The target is a protein activator from Pseudomonadaceae.

Target sequence: MKMSKISVATAALALCMGASSAMAVTITPTNTKFSAKGVSVVKPGLLPAVTCNVEFIGTTNNNNTATITAVNITGGGSCALAGTAGLPWTLTATSTTTGTVSGVKFTVAGVNCSSSPVTVNGAWSNSANTLTLTPNQPVGSCTIQSLSVSPNPAFTVLP

Starting binder sequence: SKRFEMLYKVLKGFYELGERNGPKFSYENFADFVEDYKEEGGTDEEIEFLEEELDEAREAAENQ

This is the structural model for those sequences.
């Protein structure tokens, strides 16, 4: 019992103060099906960049992740030839203002952009209800020049 | 060539789109692609090839 009073008080204060973790963020509403719509600009290999409408369909989990189970891509030109693979993809909130999408695979106009899943990064804004990818991210031989989506129902990423 | 191999895959994609969604839908989207390809500065040979294929797609759409 020699260390008990000082060590217990110090350990209790340290444990209480250390309870908050960066991985404690939560995507809300939890356990909720969503549709996240927006616009992307993708350059598939040597082919021209194309602007497409995108919709991510998925379900939020009980943590800092959501599972994307379908991706709808529409628009003119080579958007009509777009496809996705490797679903489901994982959306992860890495902070209240940052997130990733992992497992990403897609094709455009016969260009198979990557043979392996790719992780892309983005900025999140609770007030704008928008995930905006970091511009010009490579996905194998393709480049996601820009992509922004807004979920419905709206998300709030909470510490 | 690598560029023409890619264009043949694009043509295959639009052909398949025409079978799935109809030749008019395919023609309209292929025309948009050709416009984009011309704006990105494709070679004269590549553009001539694409414009010939676009004319064939137009004819297929008009005969629908």
């Amino acid at each position: 019992m020699k260390m008990s009073k000082i060590s217990v008080a110090t350990a209790a204060l340290a444990l209480c103060m250390g309870a908050s973790s960066a991985m404690a963020v939560t995507i809300t509403p939890t356990n909720t099906k969503f549709s996240a719509k927006g616009v992307s600009v993708v350059k598939p290999g040597l082919l021209p960049a194309v602007t497409c409408n995108v919709e991510f369909i998925g379900t939020t989990n009980n943590n800092n992740t959501a599972t994307i189970t379908a991706v709808n891509i529409t628009g003119g030109g080579s958007c009509a030839l777009a496809g996705t693979a490797g679903l489901p993809w994982t959306l992860t909130a890495t902070s209240t203002t940052t997130g990733t999408v992992s497992g990403v695979k897609f094709t455009v106009a016969g260009v198979n952009c990557s043979s392996s899943p790719v992780t892309v990064n983005g900025a999140w804004s609770n007030s704008a209800n928008t995930l905006t990818l970091t511009p010009n991210q490579p996905v194998g031989s393709c480049t996601i020049q820009s992509l922004s989506v807004s979920p419905n129902p709206a998300f709030t990423v909470l510490p | 060539s690598k560029r023409f191999e890619m264009l043949y895959k694009v043509l295959k994609g639009f052909y398949e789109l025409g079978e799935r969604n109809g030749p008019k839908f395919s023609y309209e989207n292929f025309a948009d692609f050709v416009e984009d390809y011309k704006e990105e500065g494709g070679t004269d040979e590549e553009i001539e090839f694409l414009e010939e294929e676009l004319d064939e797609a137009r004819e297929a759409a008009e005969n629908q």

Every structure and every effect on binding described here is a computed prediction, not a measurement.

## Step 1: Position 14

Would tyrosine in place of the binder's Phe14 be likely to compromise its hold on the target? Yes, the predicted hold weakens, so the starting design remains the reference, the best design so far and the one each step builds on.

Both rings rest against the target's Leu81, and tyrosine adds hydrogen bonds to the backbone of Gly77 and Ser78. These may not repay the cost of taking its hydroxyl out of water.

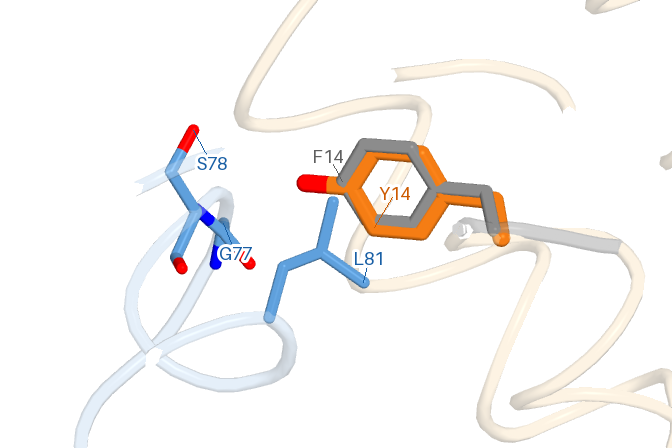
Tyrosine (orange) in place of the binder's Phe14 (gray), with target residues Gly77, Ser78 and Leu81 in blue. Each close-up shows one of several predicted models, with close polar atoms joined by dashes; the text counts only contacts that most of the models share.

## Step 2: Position 3

Where does a binder with valine in place of Arg3 stand relative to the reference? About level in predicted binding, so Arg3 stays.

Either side chain lies against the target's Leu46, which suggests that this contact does not need arginine's charge. The binder's Val10 loses touch with target Leu47, at no evident net cost.

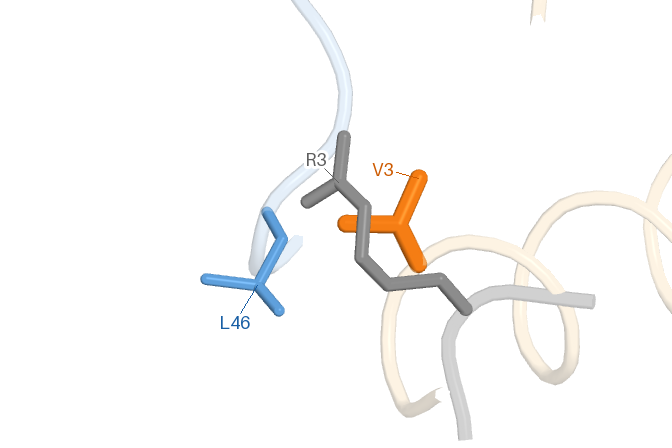
Valine in place of the binder's Arg3, beside target Leu46.

## Step 3: Position 36

What happens to binding with valine in place of the binder's Asp36? It is predicted to stay about the same, and the reference is unchanged.

Aspartate sits against the target's Pro48, which valine only grazes. Elsewhere, binder Arg3 gains a hydrogen bond to the backbone of target Leu46, while binder Val10 leaves target Leu47. These shifts may be minor or may cancel.

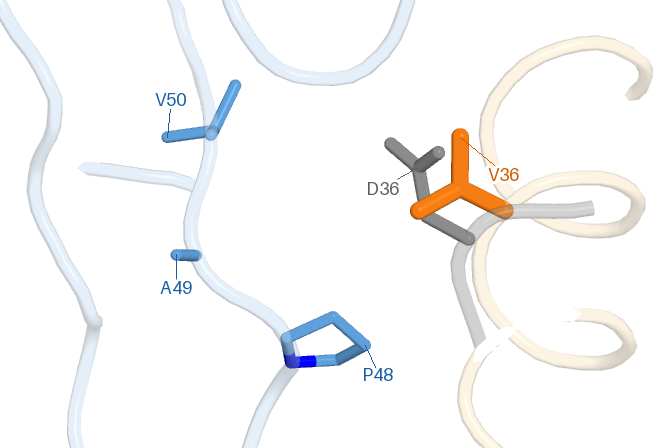
Valine in place of the binder's Asp36, with target Pro48, Ala49 and Val50.

## Step 4: Positions 6 and 14

Would glutamate in place of Met6, together with tyrosine in place of Phe14, loosen the binder's hold? Yes, a looser hold is expected, and neither is kept.

Glutamate retains methionine's contacts with target Leu46 and Leu47, hydrogen bonds to their backbone and reaches Gly45. Tyrosine again bonds to the target's Gly77 and Ser78. Burying a charge among leucines could be costly, but tyrosine is unfavorable by itself, so glutamate's share is unclear.

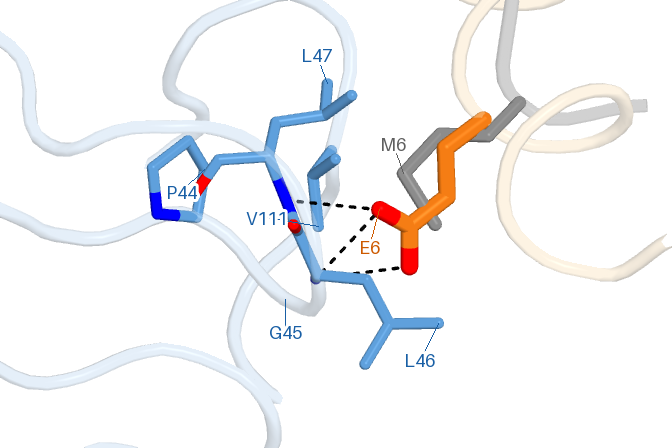
Glutamate in place of the binder's Met6, with target Gly45, Leu46, Leu47 and Val111.

## Step 5: Positions 9 and 40

How does a binder with isoleucine in place of Lys9 and alanine in place of Glu40 compare with the reference? It comes out ahead in predicted binding and becomes the new reference.

In the binder's first helix, lysine only brushes target Gly110, whereas isoleucine settles against Gly110 and Val111. In the second helix, alanine keeps the contact with target Pro48 but gives up glutamate's salt bridge to Lys43. Binder Phe14 also reaches target Gly77, and binder Arg3 bonds to the backbone of target Leu46. Added nonpolar contact is a plausible cause, though this step cannot separate the substitutions.

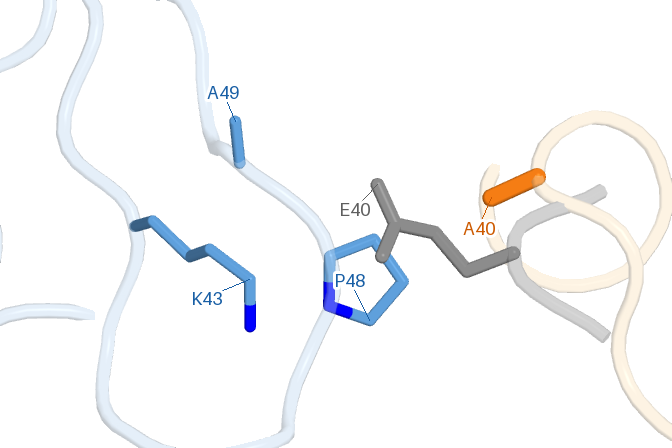
Alanine in place of the binder's Glu40, with target Lys43, Pro48 and Ala49.

## Step 6: Positions 9 and 14

Suppose the binder has serine in place of Ile9 and isoleucine in place of Phe14: what happens to binding? Predicted binding falls sharply, and the pair is dropped.

In the reference, Ile9 meets target Gly110 and Val111, and Phe14 meets target Gly77 and Leu81. The variant cannot be placed reliably on the target, so its contacts are unknown. Shrinking both side chains may remove too much nonpolar surface.

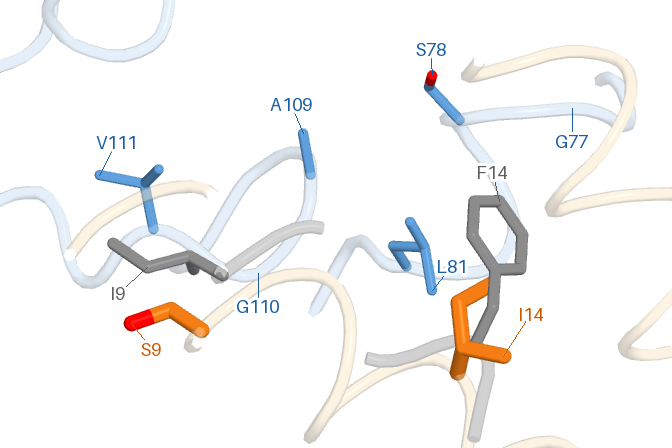
Serine and isoleucine in place of the binder's Ile9 and Phe14, with target Gly77, Leu81, Gly110 and Val111.

## Step 7: Positions 9 and 29

Would valine in place of Ile9 and serine in place of Asn29 weaken the binder's grip? Yes, the modelled grip weakens, and the reference stands.

Valine still touches target Gly110 but falls short of Val111. Serine loses asparagine's hydrogen bond to the backbone of target Gly77 and hardly reaches that residue or Ala80. Either shortening could account for the decline.

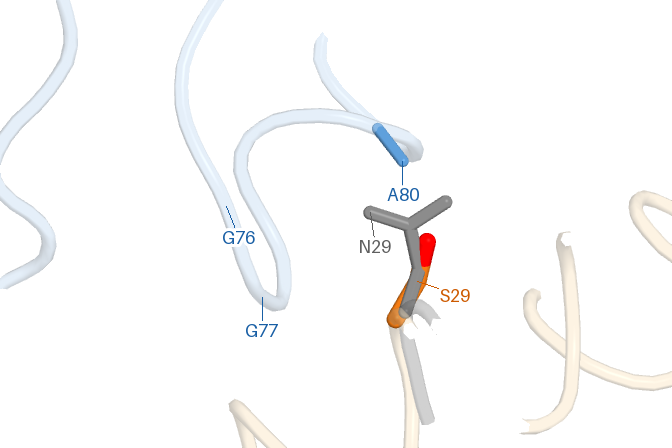
Serine in place of the binder's Asn29, with target Gly76, Gly77 and Ala80.

## Step 8: Position 10

Where does isoleucine in place of Val10 leave the binder? Behind the reference in computed binding, so valine stays.

Isoleucine keeps valine's contact with target Ala109 and adds Leu47. The contacts do not explain the loss, although the extra carbon might crowd a snug site.

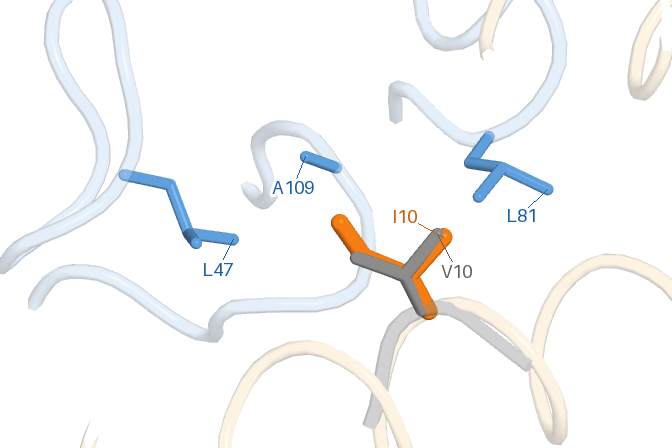
Isoleucine in place of the binder's Val10, with target Leu47, Leu81 and Ala109.

## Step 9: Position 37

What does tryptophan in place of the binder's Tyr37 do to binding? Binding is predicted to decrease, and tyrosine is retained.

Tyrosine rests on target Pro48, and tryptophan covers Leu47 as well. However, binder Arg3 loses its contact and hydrogen bond with target Leu46, and binder Phe14 parts from target Gly77. The larger ring may gain locally while displacing the first helix.

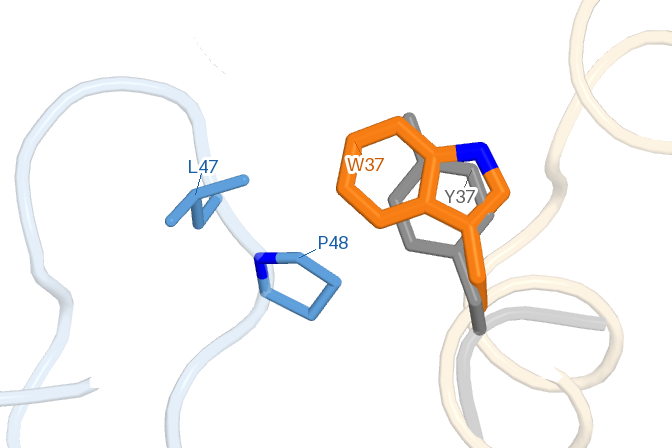
Tryptophan in place of the binder's Tyr37, with target Leu47 and Pro48.

## Step 10: Positions 14 and 33

Would tryptophan in place of Phe14 and tyrosine in place of Phe33 compromise the binder's hold? Yes, severely, according to the prediction, and both are discarded.

In the reference, Phe14 lies against target Gly77 and Leu81, while Phe33 skims target Gly77 and Ser78. No trustworthy bound arrangement emerges for the variant. Larger, more polar rings may fit poorly beside this loop, but neither can be singled out.

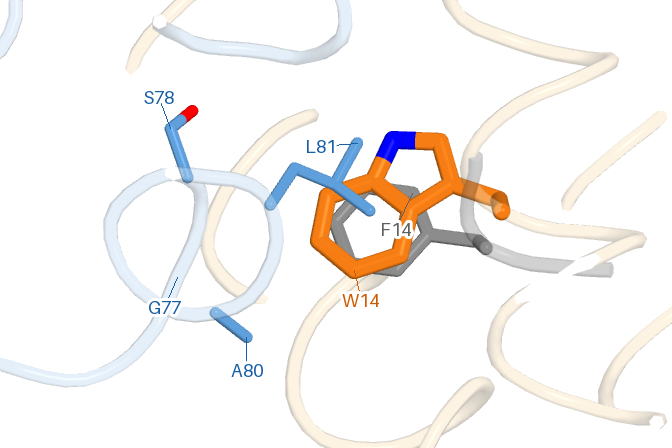
Tryptophan in place of the binder's Phe14, with target Gly77, Ser78, Ala80 and Leu81.

## Step 11: Positions 2 and 40

Where does a binder with tyrosine in place of Lys2 and glutamate in place of Ala40 stand? Far behind the reference in predicted binding, so neither substitution carries forward.

Position 2 still touches target Leu46 and position 40 still touches target Pro48, leaving the large drop unexplained by contacts. Glutamate returns without its earlier salt bridge to target Lys43, but either substitution could be responsible.

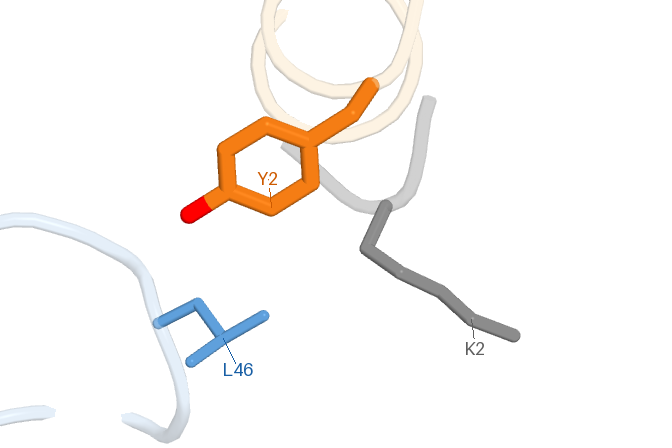
Tyrosine in place of the binder's Lys2, beside target Leu46.

## Step 12: Position 6

With threonine in place of the binder's Met6, what happens to binding? Computed binding decreases, and methionine stays.

Methionine stretches along the target loop of Gly45, Leu46 and Leu47, whereas threonine reaches only Leu47. Binder Phe14 also loses target Gly77. A long, flexible, nonpolar side chain seems to suit this loop better than a short polar one.

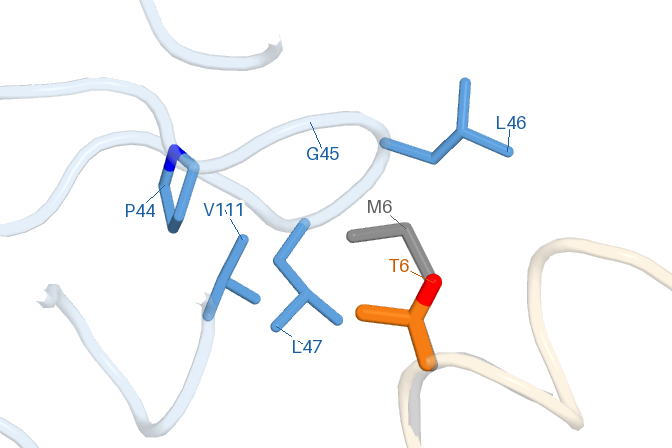
Threonine in place of the binder's Met6, with target Pro44, Gly45, Leu46 and Leu47.

## Step 13: Positions 2 and 17

Are valine in place of Lys2 and tryptophan in place of Leu17 likely to loosen the binder's hold? Yes, the predicted hold is far weaker, and the reference is kept.

Originally, Lys2 touches target Leu46 and Leu17 touches target Leu81. The variant's position on the target is too uncertain to read contacts from. Tryptophan may be too bulky beside Leu81, though its effect is not isolated.

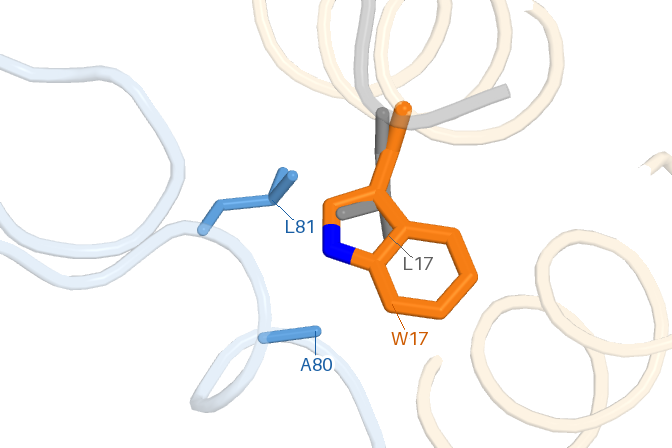
Tryptophan in place of the binder's Leu17, with target Ala80 and Leu81.

## Step 14: Position 33

How does a binder with asparagine in place of Phe33 compare with the reference? It falls far behind in modelled binding, so phenylalanine remains.

The ring makes only glancing contact with target Gly77 and Ser78, yet with asparagine no dependable complex is predicted. Direct contacts do not account for so large an effect. Perhaps the ring braces the binder's helices and positions the residues around it.

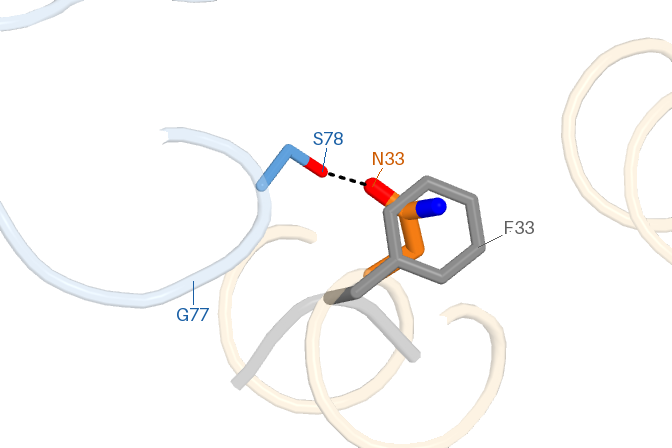
Asparagine in place of the binder's Phe33, with target Gly77 and Ser78.

## Step 15: Position 29

What happens if the binder carries leucine in place of Asn29? Predicted binding drops steeply, and leucine is not kept.

Leucine keeps target Ala80 and trades contact with Gly77 for Gly76, but its side chain cannot make asparagine's hydrogen bond to the Gly77 backbone. Binder Leu17 also loses target Leu81. Similar size is apparently not enough without the amide.

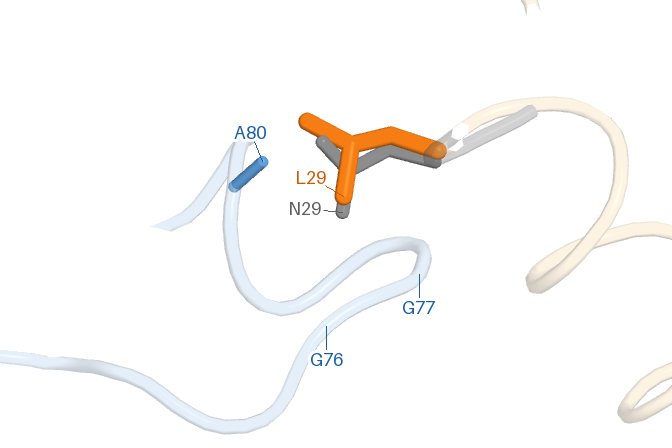
Leucine in place of the binder's Asn29, with target Gly76, Gly77 and Ala80.

## Step 16: Position 29

Would threonine in place of Asn29 compromise the binder's hold? Yes, the expected hold is much weaker, and asparagine stays.

Threonine touches target Ala80 but neither contacts nor bonds to Gly77, which binder Phe14 loses too. Together with the serine and leucine variants, this suggests that the site needs a polar group with asparagine's reach.

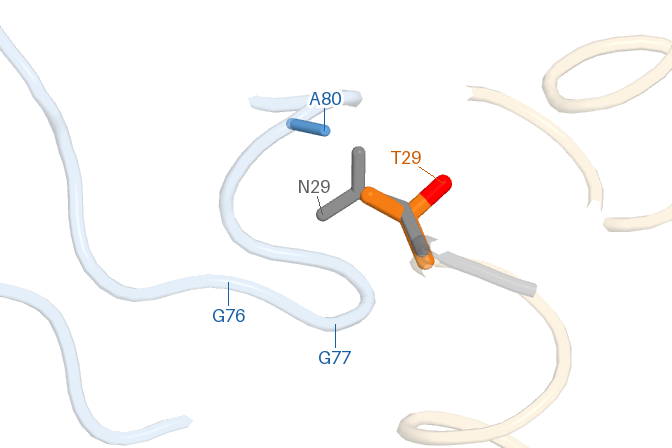
Threonine in place of the binder's Asn29, with target Gly76, Gly77 and Ala80.

## Step 17: Position 32

Where does glutamate in place of Asp32 put the binder? Ahead in predicted binding, making this the new reference, with Ile9 and Ala40 carried along.

Aspartate scarcely reaches target Gly76 and Gly77. Glutamate, one carbon longer, lies against both and hydrogen bonds to the Gly77 backbone, while binder Phe33 closes on target Ser78. Since the charge is unchanged, reach probably explains the gain. Glycines have no side chain to shield their backbone, which leaves it open to polar partners.

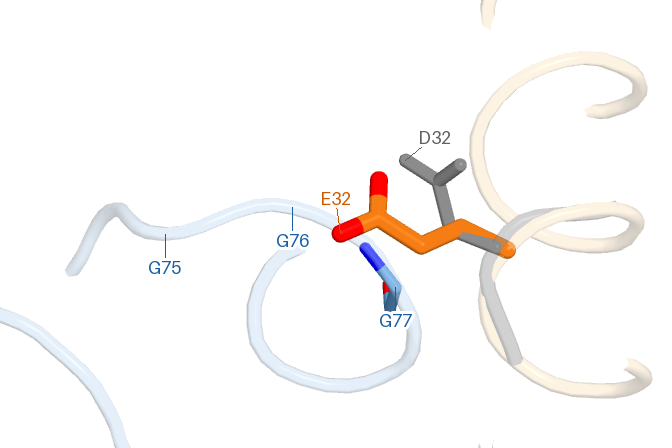
Glutamate in place of the binder's Asp32, with target Gly75, Gly76 and Gly77.

## Step 18: Position 29

With Glu32 now in the binder, what does threonine in place of Asn29 do? Computed binding again decreases greatly, so the reference keeps asparagine.

This time threonine touches target Gly77, but the hydrogen bond and the Ala80 contact are gone. Binder Glu32 also slips from target Gly76, so it seems unable to stand in for asparagine.

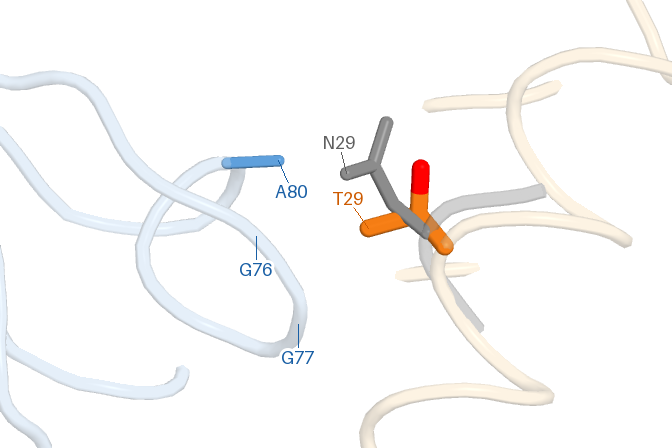
Threonine in place of the binder's Asn29, shown with target Gly76, Gly77 and Ala80.

## Step 19: Position 9

Would lysine in place of Ile9 weaken the binder's hold? Yes, it is predicted to, and isoleucine stays.

Isoleucine sits against target Gly110, which lysine merely brushes, and binder Lys2 loses target Leu46. This reversal isolates position 9 and supports a contribution from isoleucine in step 5, without settling that of Ala40.

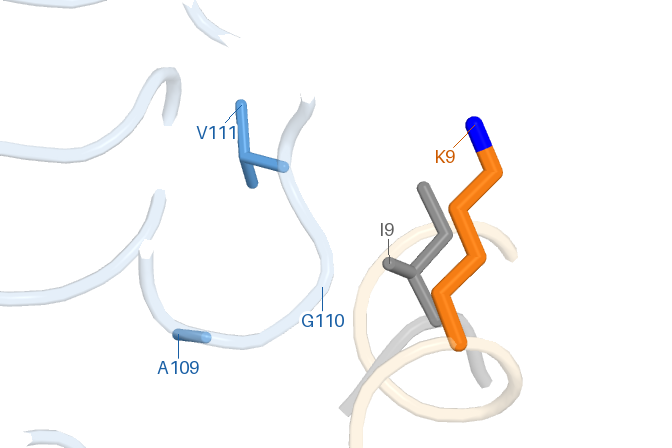
Lysine in place of the binder's Ile9, with target Ala109, Gly110 and Val111.

## The resulting design

The best design has isoleucine in place of Lys9, glutamate in place of Asp32 and alanine in place of Glu40. Its predicted binding is far better than the starting design's, although confidence in the modelled interface is moderate.

Final binder sequence: SKRFEMLYIVLKGFYELGERNGPKFSYENFAEFVEDYKEAGGTDEEIEFLEEELDEAREAAENQ

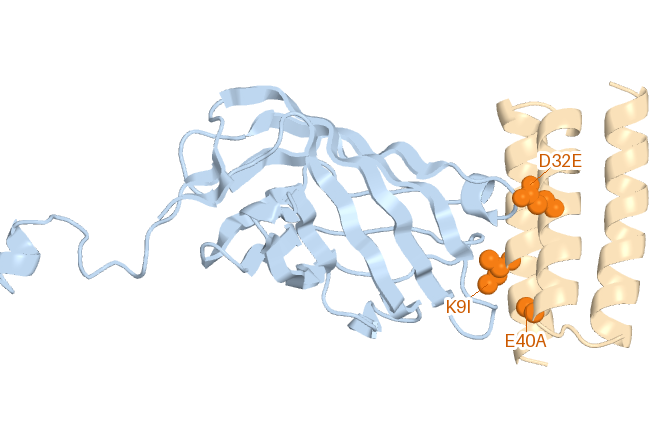
The final complex, with the target pale blue, the binder pale orange and the side chains that differ from the start as orange spheres.

## What this target wants from a binder

The predictions favor a first helix with a closely fitted nonpolar face. The binder's Met6 lies along target Gly45 to Leu47, its Ile9 and Val10 meet target Gly110 and Ala109, and its Phe14 and Leu17 cover target Leu81.

On the second helix, they favor polar side chains long enough to bond to the backbone of target Gly77: asparagine at 29 and glutamate at 32. The binder's Phe33 appears important despite its modest contact. Its Tyr37 and Ala40 rest on target Pro48, and a salt bridge to target Lys43 seems dispensable. Binder positions 3 and 36 each tolerate valine in the starting design.

The predictions argue against replacing the binder's Asn29, putting short polar residues at 6 or 33, or returning lysine to 9. They also disfavor tyrosine at 14, isoleucine at 10 and tryptophan at 37, each of which adds local contact yet lowers predicted binding.